The target was an SsgA family sporulation/cell division regulator from Kitasatospora.

Target sequence: MRFLDLPDEGVRIDARVPMDLACGLGLEVRLQVGLAYRADDPMVLRLTFDMAGPADEAPVTWVISRELLLDGLDAPTGEGDVHVRPDGTDPDVLRIILRAPTGTAELRAPAPAVHAVLLRSDRLVPFGEEFSAESLERELALLLQSTEG

Starting binder: MSREQRKRLLTQYTKAYVDAFRRLSKRYGPEEAIRMLLEYHERNKDYYREELGINPEELLADVLEEIAEVIEAEQ

In silico complex, binder last:
Amino acid sequence: MRFLDLPDEGVRIDARVPMDLACGLGLEVRLQVGLAYRADDPMVLRLTFDMAGPADEAPVTWVISRELLLDGLDAPTGEGDVHVRPDGTDPDVLRIILRAPTGTAELRAPAPAVHAVLLRSDRLVPFGEEFSAESLERELALLLQSTEG
Amino acid sequence: MSREQRKRLLTQYTKAYVDAFRRLSKRYGPEEAIRMLLEYHERNKDYYREELGINPEELLADVLEEIAEVIEAEQ
Repeated sequence: MRFLDLPDEGVRIDARVPMDLACGLGLEVRLQVGLAYRADDPMVLRLTFDMAGPADEAPVTWVISRELLLDGLDAPTGEGDVHVRPDGTDPDVLRIILRAPTGTAELRAPAPAVHAVLLRSDRLVPFGEEFSAESLERELALLLQSTEG
Repeated sequence: MSREQRKRLLTQYTKAYVDAFRRLSKRYGPEEAIRMLLEYHERNKDYYREELGINPEELLADVLEEIAEVIEAEQ
């Protein structure tokens, strides 16, 4: 399956995944998180939050290593500002912990949905090929096929 | 994009590059890892500048500084 129907800005994936945001004191907020991947910036995914700020400010975006997110589906992964791990109890839940100067946020995401986005991204740029000349050739080939119009 | 959003993106990209360096260095060694990351950065300079508003030269300097620290810590 090819992603020839991606938006004009290049070959990319834009998915929305419902997640629960834990803010402490037992408070949880259900929100739609945008997961974006661009074949011309293959090492990262972007997470965009509709509820992260007032409507008069730009949405909050986090840039996360694609490979860190993949590894986190299987085992606690990451250090510093981004940590990803399985729930440990519920195999369908992935925990994404984001540290910012304003505090720490934890997202509880459907692991199968996150995995599906990563698999879609793998078809655009295979894992391990983000930094090779072969990756550039695949990006050009996909773009040429998608821009015939 | 605000100055604060650009600083956040700069920091996040720097960390993504350093994470990639650690992973690539383990597989290919530090010199090849750096070469691969320099090529990746060169490919994406216009995107950083034009779409994200990030100074690509500043990003590269931050990345190389942190990579140097990682290399020193592992010796």

The structures and binding effects described here, however plausible, were all computed rather than measured.

The first variant changed the binder's glutamine 12 to leucine, and predicted affinity worsened sharply. Gln12, in the first helix, had rested against the target's Trp62 and Val63 and hydrogen bonded to the Val63 backbone. Leucine cannot make that bond, which may be why no reliable binding arrangement emerged. The starting design remained the template.

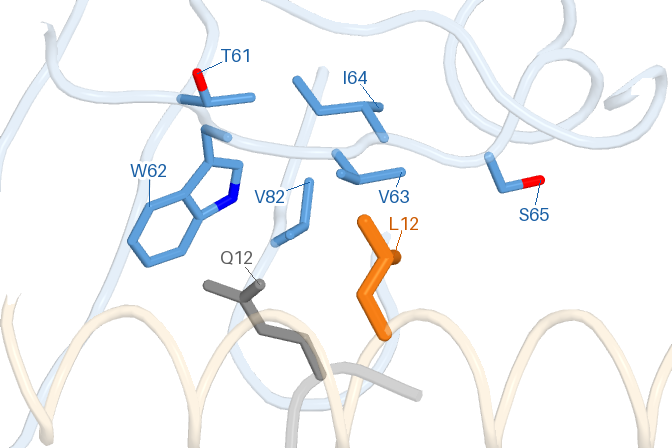
Glutamine 12 to leucine near target Trp62 and Val63, with the old side chain gray, the new one orange and target residues blue. In every panel, a dashed line is a polar contact in that particular model; the discussion ignores those that don't recur across predictions.

Mutating neighboring tyrosine 13 to valine was predicted to be strongly affinity-reducing. The tyrosine had hydrogen bonded to target Asp41 and Arg46 while touching Val44 and Val63. Valine is short and has no hydroxyl, so it probably could fill neither role, and the binder's placement became uncertain.

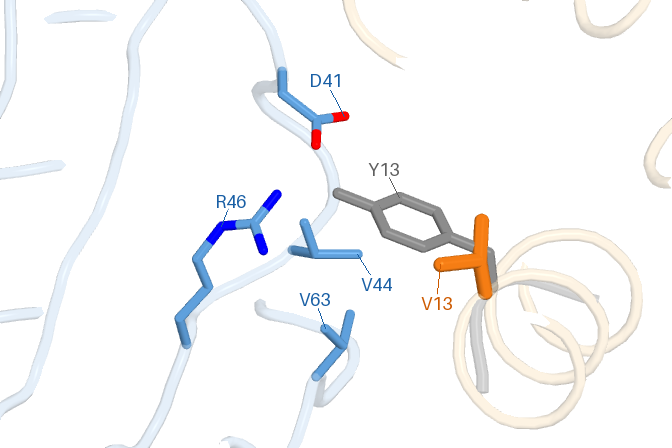
Tyrosine 13 to valine, overlaid on the template pose, with target Asp41, Val44, Arg46 and Val63.

With arginine 43 to serine, in the second helix, modelled binding dropped. Arginine had reached the backbone of target Glu130, whereas the much shorter serine made no lasting contact. Binder Asp19 and Arg22 also lost their links to target Ser65 and Glu79, suggesting that the effect spread across both helices.

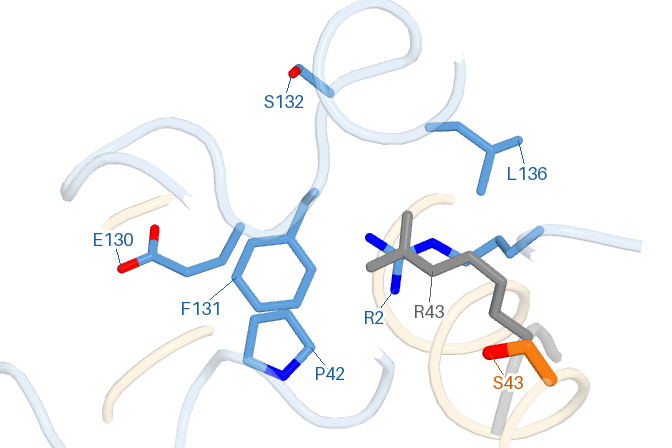
Arginine 43 to serine beside target Glu130, Phe131 and Ser132.

Following glutamine 12 to arginine, predicted binding was greatly reduced, and the complex could not be modelled with confidence. Arginine can donate hydrogen bonds, yet it fared as poorly as leucine. The target strand around Val63 seemed to favor glutamine's particular length and neutral amide.

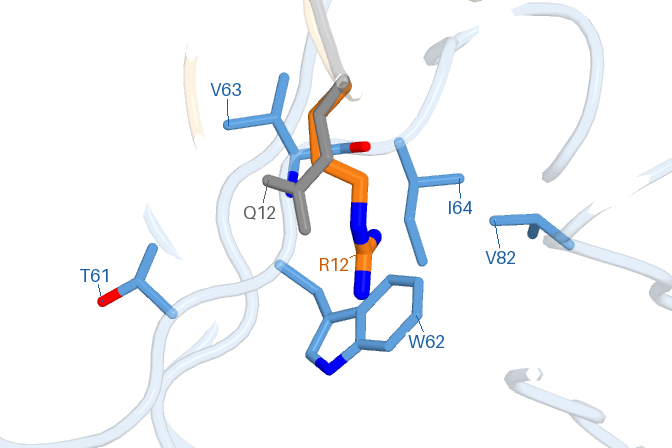
Glutamine 12 to arginine, overlaid on the template pose, with target Trp62, Val63 and Ile64.

The computed effect of tyrosine 40 to arginine was negative. This second-helix tyrosine had touched target Asp41, Pro42, Met43 and Phe131, hydrogen bonding to Asp41 and the Met43 backbone. Arginine kept Pro42 and Phe131, bonded to the backbone of target Asp40 and formed a salt bridge with Glu139. However, the binder shifted and lost polar links to target Arg46, Ser65 and Glu79. New charge pairs apparently could not make up for the ring.

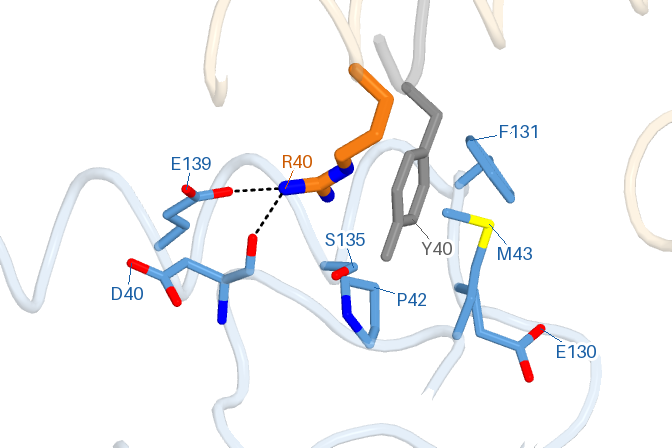
Tyrosine 40 to arginine among target Asp40, Pro42, Met43, Phe131 and Glu139.

Next came tyrosine 17 to alanine, in the first helix, and predicted affinity fell steeply. The ring had lain against target Met43, and without it no dependable pose was found. A lone methyl group likely left that hydrophobic side chain poorly covered.

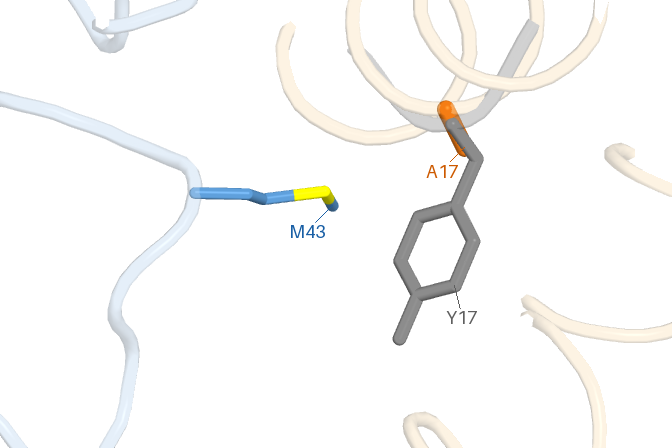
Tyrosine 17 to alanine, overlaid on the template pose, with target Met43.

Leucine 52 to phenylalanine, in the second helix, was predicted to enhance affinity. Leucine had only grazed target Arg46, while the larger ring settled against it, plausibly because flat aromatic faces suit arginine. Binder Arg8 and Leu9 gained contacts around target Thr61 and Trp62, although hydrogen bonds from binder Tyr13 to Arg46 and from binder Arg43 to Glu130 disappeared. This variant became the template.

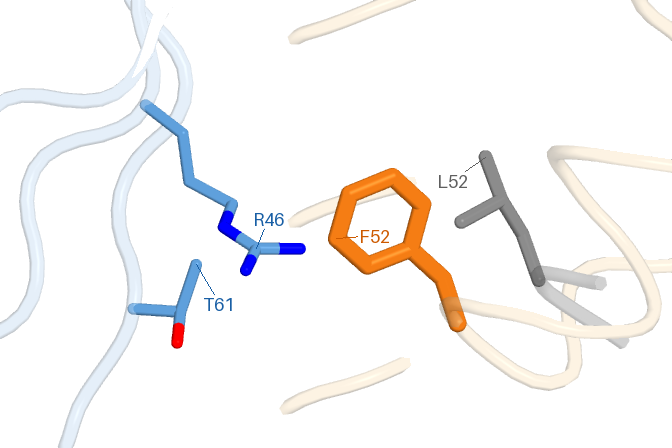
Leucine 52 to phenylalanine with target Arg46 and Thr61.

One variant combined alanine 16 to leucine, alanine 20 to methionine and methionine 36 to isoleucine, and modelled binding dropped a long way. In the first helix, residue 16 moved from target Met43 to Val44, and residue 20 added Met43 to its Phe131 contact. In the second, residue 36 left Phe131 and merely brushed Leu136. Binder Tyr17 and Leu37 lost their contacts with Met43 and Phe131, respectively. Crowding was a possible cause, but no single mutation could be blamed.

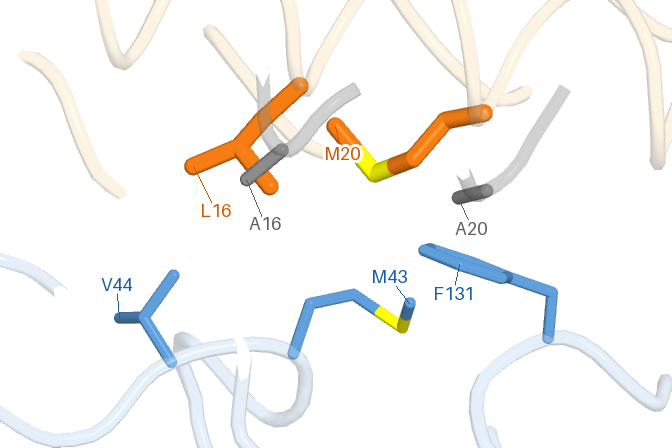
Alanine 16 to leucine and alanine 20 to methionine with target Met43, Val44 and Phe131.

After tyrosine 48 to asparagine, predicted binding was severely reduced, with no trustworthy pose. This second-helix tyrosine had hardly met target Asp41, so its contacts did not explain the loss. The ring may have supported the binder's own fold.

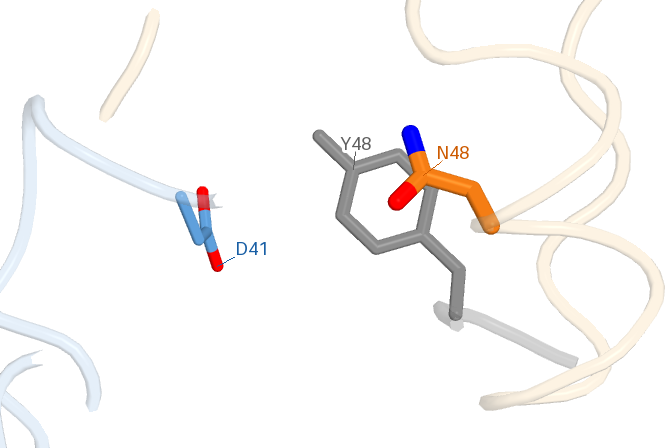
Tyrosine 48 to asparagine near target Asp41.

The computed effect of leucine 9 to asparagine, in the first helix, was strongly positive. Leucine had leaned on target Thr61, Trp62 and Val63, whereas asparagine only skimmed Val63. The binder shifted: its Thr11 met target Glu79, and its Gln12 traded Trp62 and the Val63 backbone bond for Ile64 and a bond to the Ser65 backbone. Giving up a hydrophobic contact may have let the helix sit better. This became the new template.

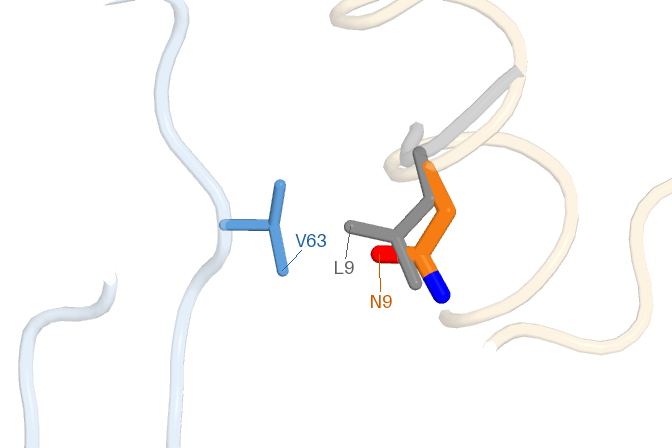
Leucine 9 to asparagine near target Val63, with the old binder overlaid on the new pose.

With tyrosine 40 to leucine, predicted affinity worsened greatly. In this template the ring lay against target Met43 and Phe131, and leucine yielded no convincing complex. Together with the arginine variant, this suggested that the site favored a broad aromatic side chain over either charge or hydrophobicity alone.

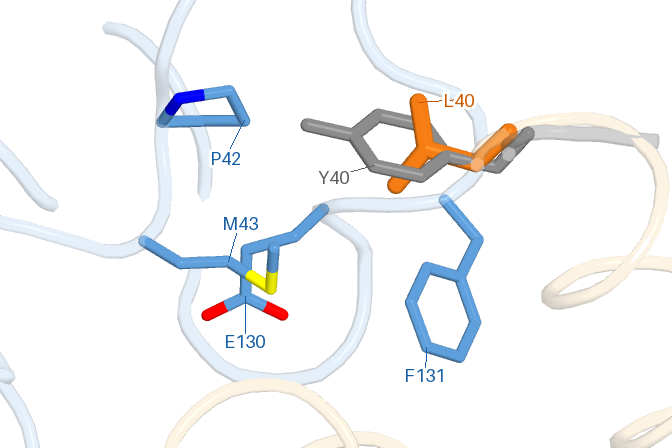
Tyrosine 40 to leucine, overlaid on the template pose, with target Pro42, Met43, Glu130 and Phe131.

Tyrosine 17 to isoleucine was predicted to reduce affinity. Isoleucine kept tyrosine's contacts with target Met43 and Phe131, and nearby binder residues even gained some, so the contacts offered no clear explanation. The penalty was milder than alanine's on the earlier template, consistent with bulk helping here and the ring fitting best.

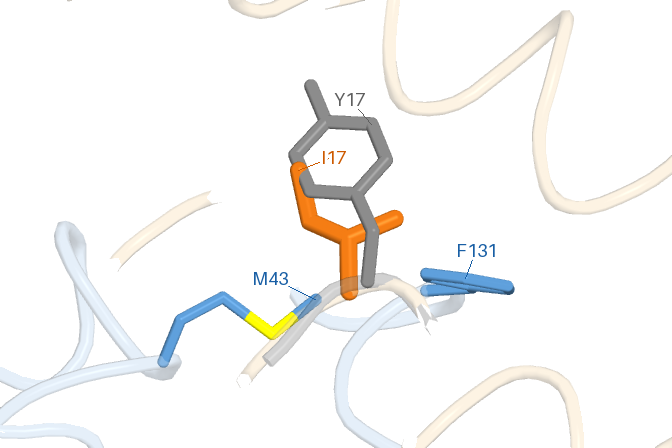
Tyrosine 17 to isoleucine with target Met43 and Phe131.

Another variant joined alanine 16 to serine, aspartate 19 to tyrosine and leucine 24 to glutamine, all in the first helix, and modelled binding rose. Serine kept alanine's contact with target Met43 and added a hydrogen bond to Ser65. Aspartate had sat near the like charge of target Glu67, while neutral tyrosine lay against Glu67 and Leu68. Leucine had scarcely reached the target, but glutamine bonded to the Gly128 backbone and touched Glu129 and Phe131. Binder Lys15 also gained a salt bridge to Glu79, and Tyr28 a hydrogen bond to Glu129. Any of the three mutations could have helped, and all passed into the template.

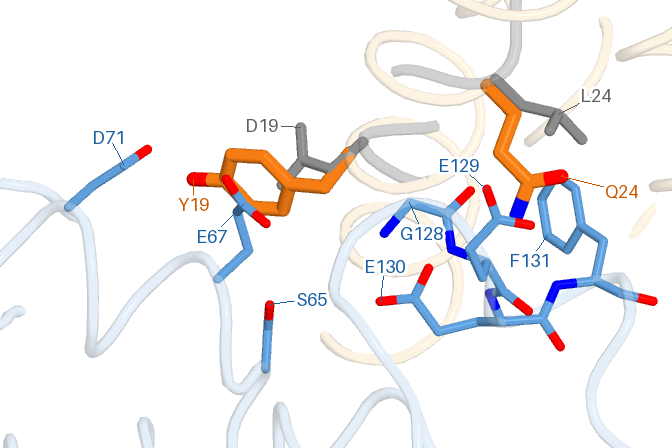
Aspartate 19 to tyrosine and leucine 24 to glutamine with target Glu67, Gly128, Glu129 and Phe131.

Following alanine 33 to isoleucine, in the second helix, predicted binding was much reduced. Isoleucine made fuller contact with target Phe131, which alanine had only brushed, but the binder moved. Despite some new contacts, its Glu4, Arg8 and Gln12 lost target Pro101, Asp81 and Ile64, respectively. The branched side chain may have acted as a wedge.

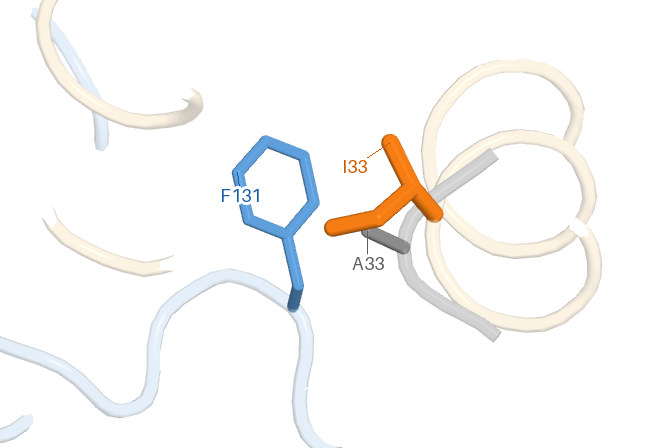
Alanine 33 to isoleucine beside target Phe131, with the old binder overlaid on the new pose.

The computed effect of tyrosine 47 to phenylalanine, also in the second helix, was roughly neutral. Removing the hydroxyl cost hydrogen bonds to target Asp41 and Arg46, but the ring stayed against Asp41. Those bonds seemed to add little, perhaps because water could replace them. The template kept its tyrosine.

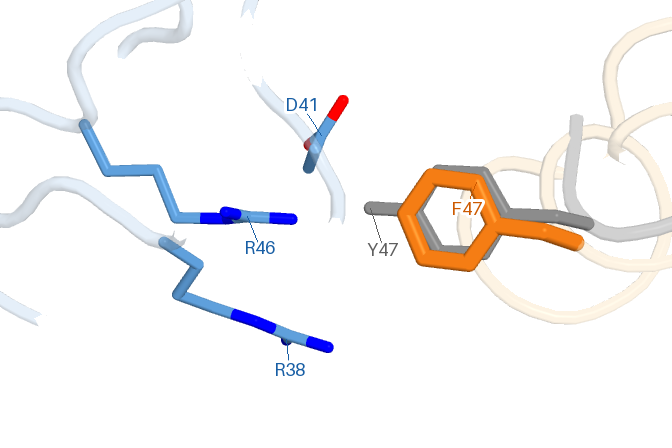
Tyrosine 47 to phenylalanine with target Arg38, Asp41 and Arg46.

Glutamine 12 to methionine, tyrosine 13 to glutamate and tyrosine 40 to phenylalanine were tried together, and predicted affinity worsened drastically, leaving the pose unresolved. Methionine could not reproduce glutamine's bonds to target Ser65 and Glu79. Glutamate put a negative charge where tyrosine had bonded to target Asp41. Phenylalanine kept the ring that had touched target Met43 and Phe131, but was never tested alone, so the individual costs remained unknown.

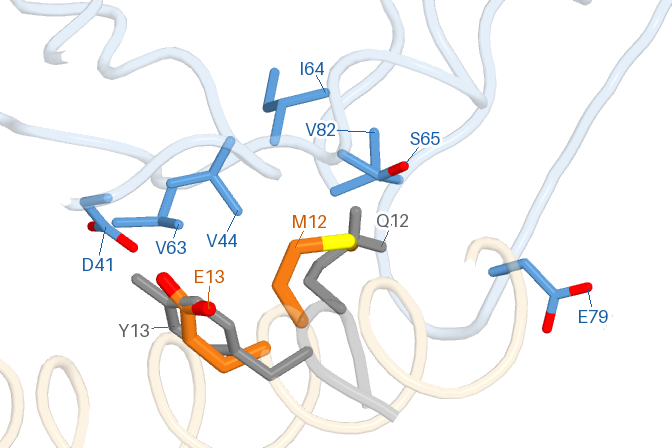
Glutamine 12 to methionine and tyrosine 13 to glutamate with target Asp41, Val63, Ser65 and Glu79.

The best design overall carried five mutations: leucine 9 to asparagine, alanine 16 to serine, aspartate 19 to tyrosine, leucine 24 to glutamine and leucine 52 to phenylalanine. It was predicted to bind far better than the start, with a confidently modelled interface.

Final binder: MSREQRKRNLTQYTKSYVYAFRRQSKRYGPEEAIRMLLEYHERNKDYYREEFGINPEELLADVLEEIAEVIEAEQ

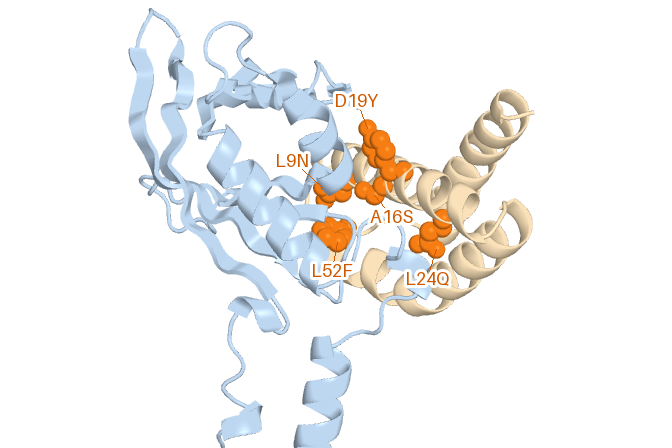
The final complex, with the target pale blue, the binder pale orange and the mutated side chains as orange spheres.

Against this target, the predictions favored aromatic cover for Met43 and Phe131, supplied by binder Tyr17 and Tyr40. They favored glutamine at binder position 12 for backbone hydrogen bonding, and tyrosine at 13 to span target Asp41, Val44 and Val63. Arginine at 43, reaching the target backbone, and tyrosine at 48 were worth keeping, while the hydroxyl at 47 appeared optional.

The preferred additions were asparagine at 9, which made little contact, and phenylalanine at 52, which ended up against target Val63. Ser16, Tyr19 and Gln24 helped as a set, adding hydrogen bonds and removing a negative charge near target Glu67. The predictions argued against replacing Gln12, stripping the rings from positions 13, 17, 40 or 48, and adding bulk beside target Met43 and Phe131, whether at 33 alone or at 16 and 20 alongside a change at 36.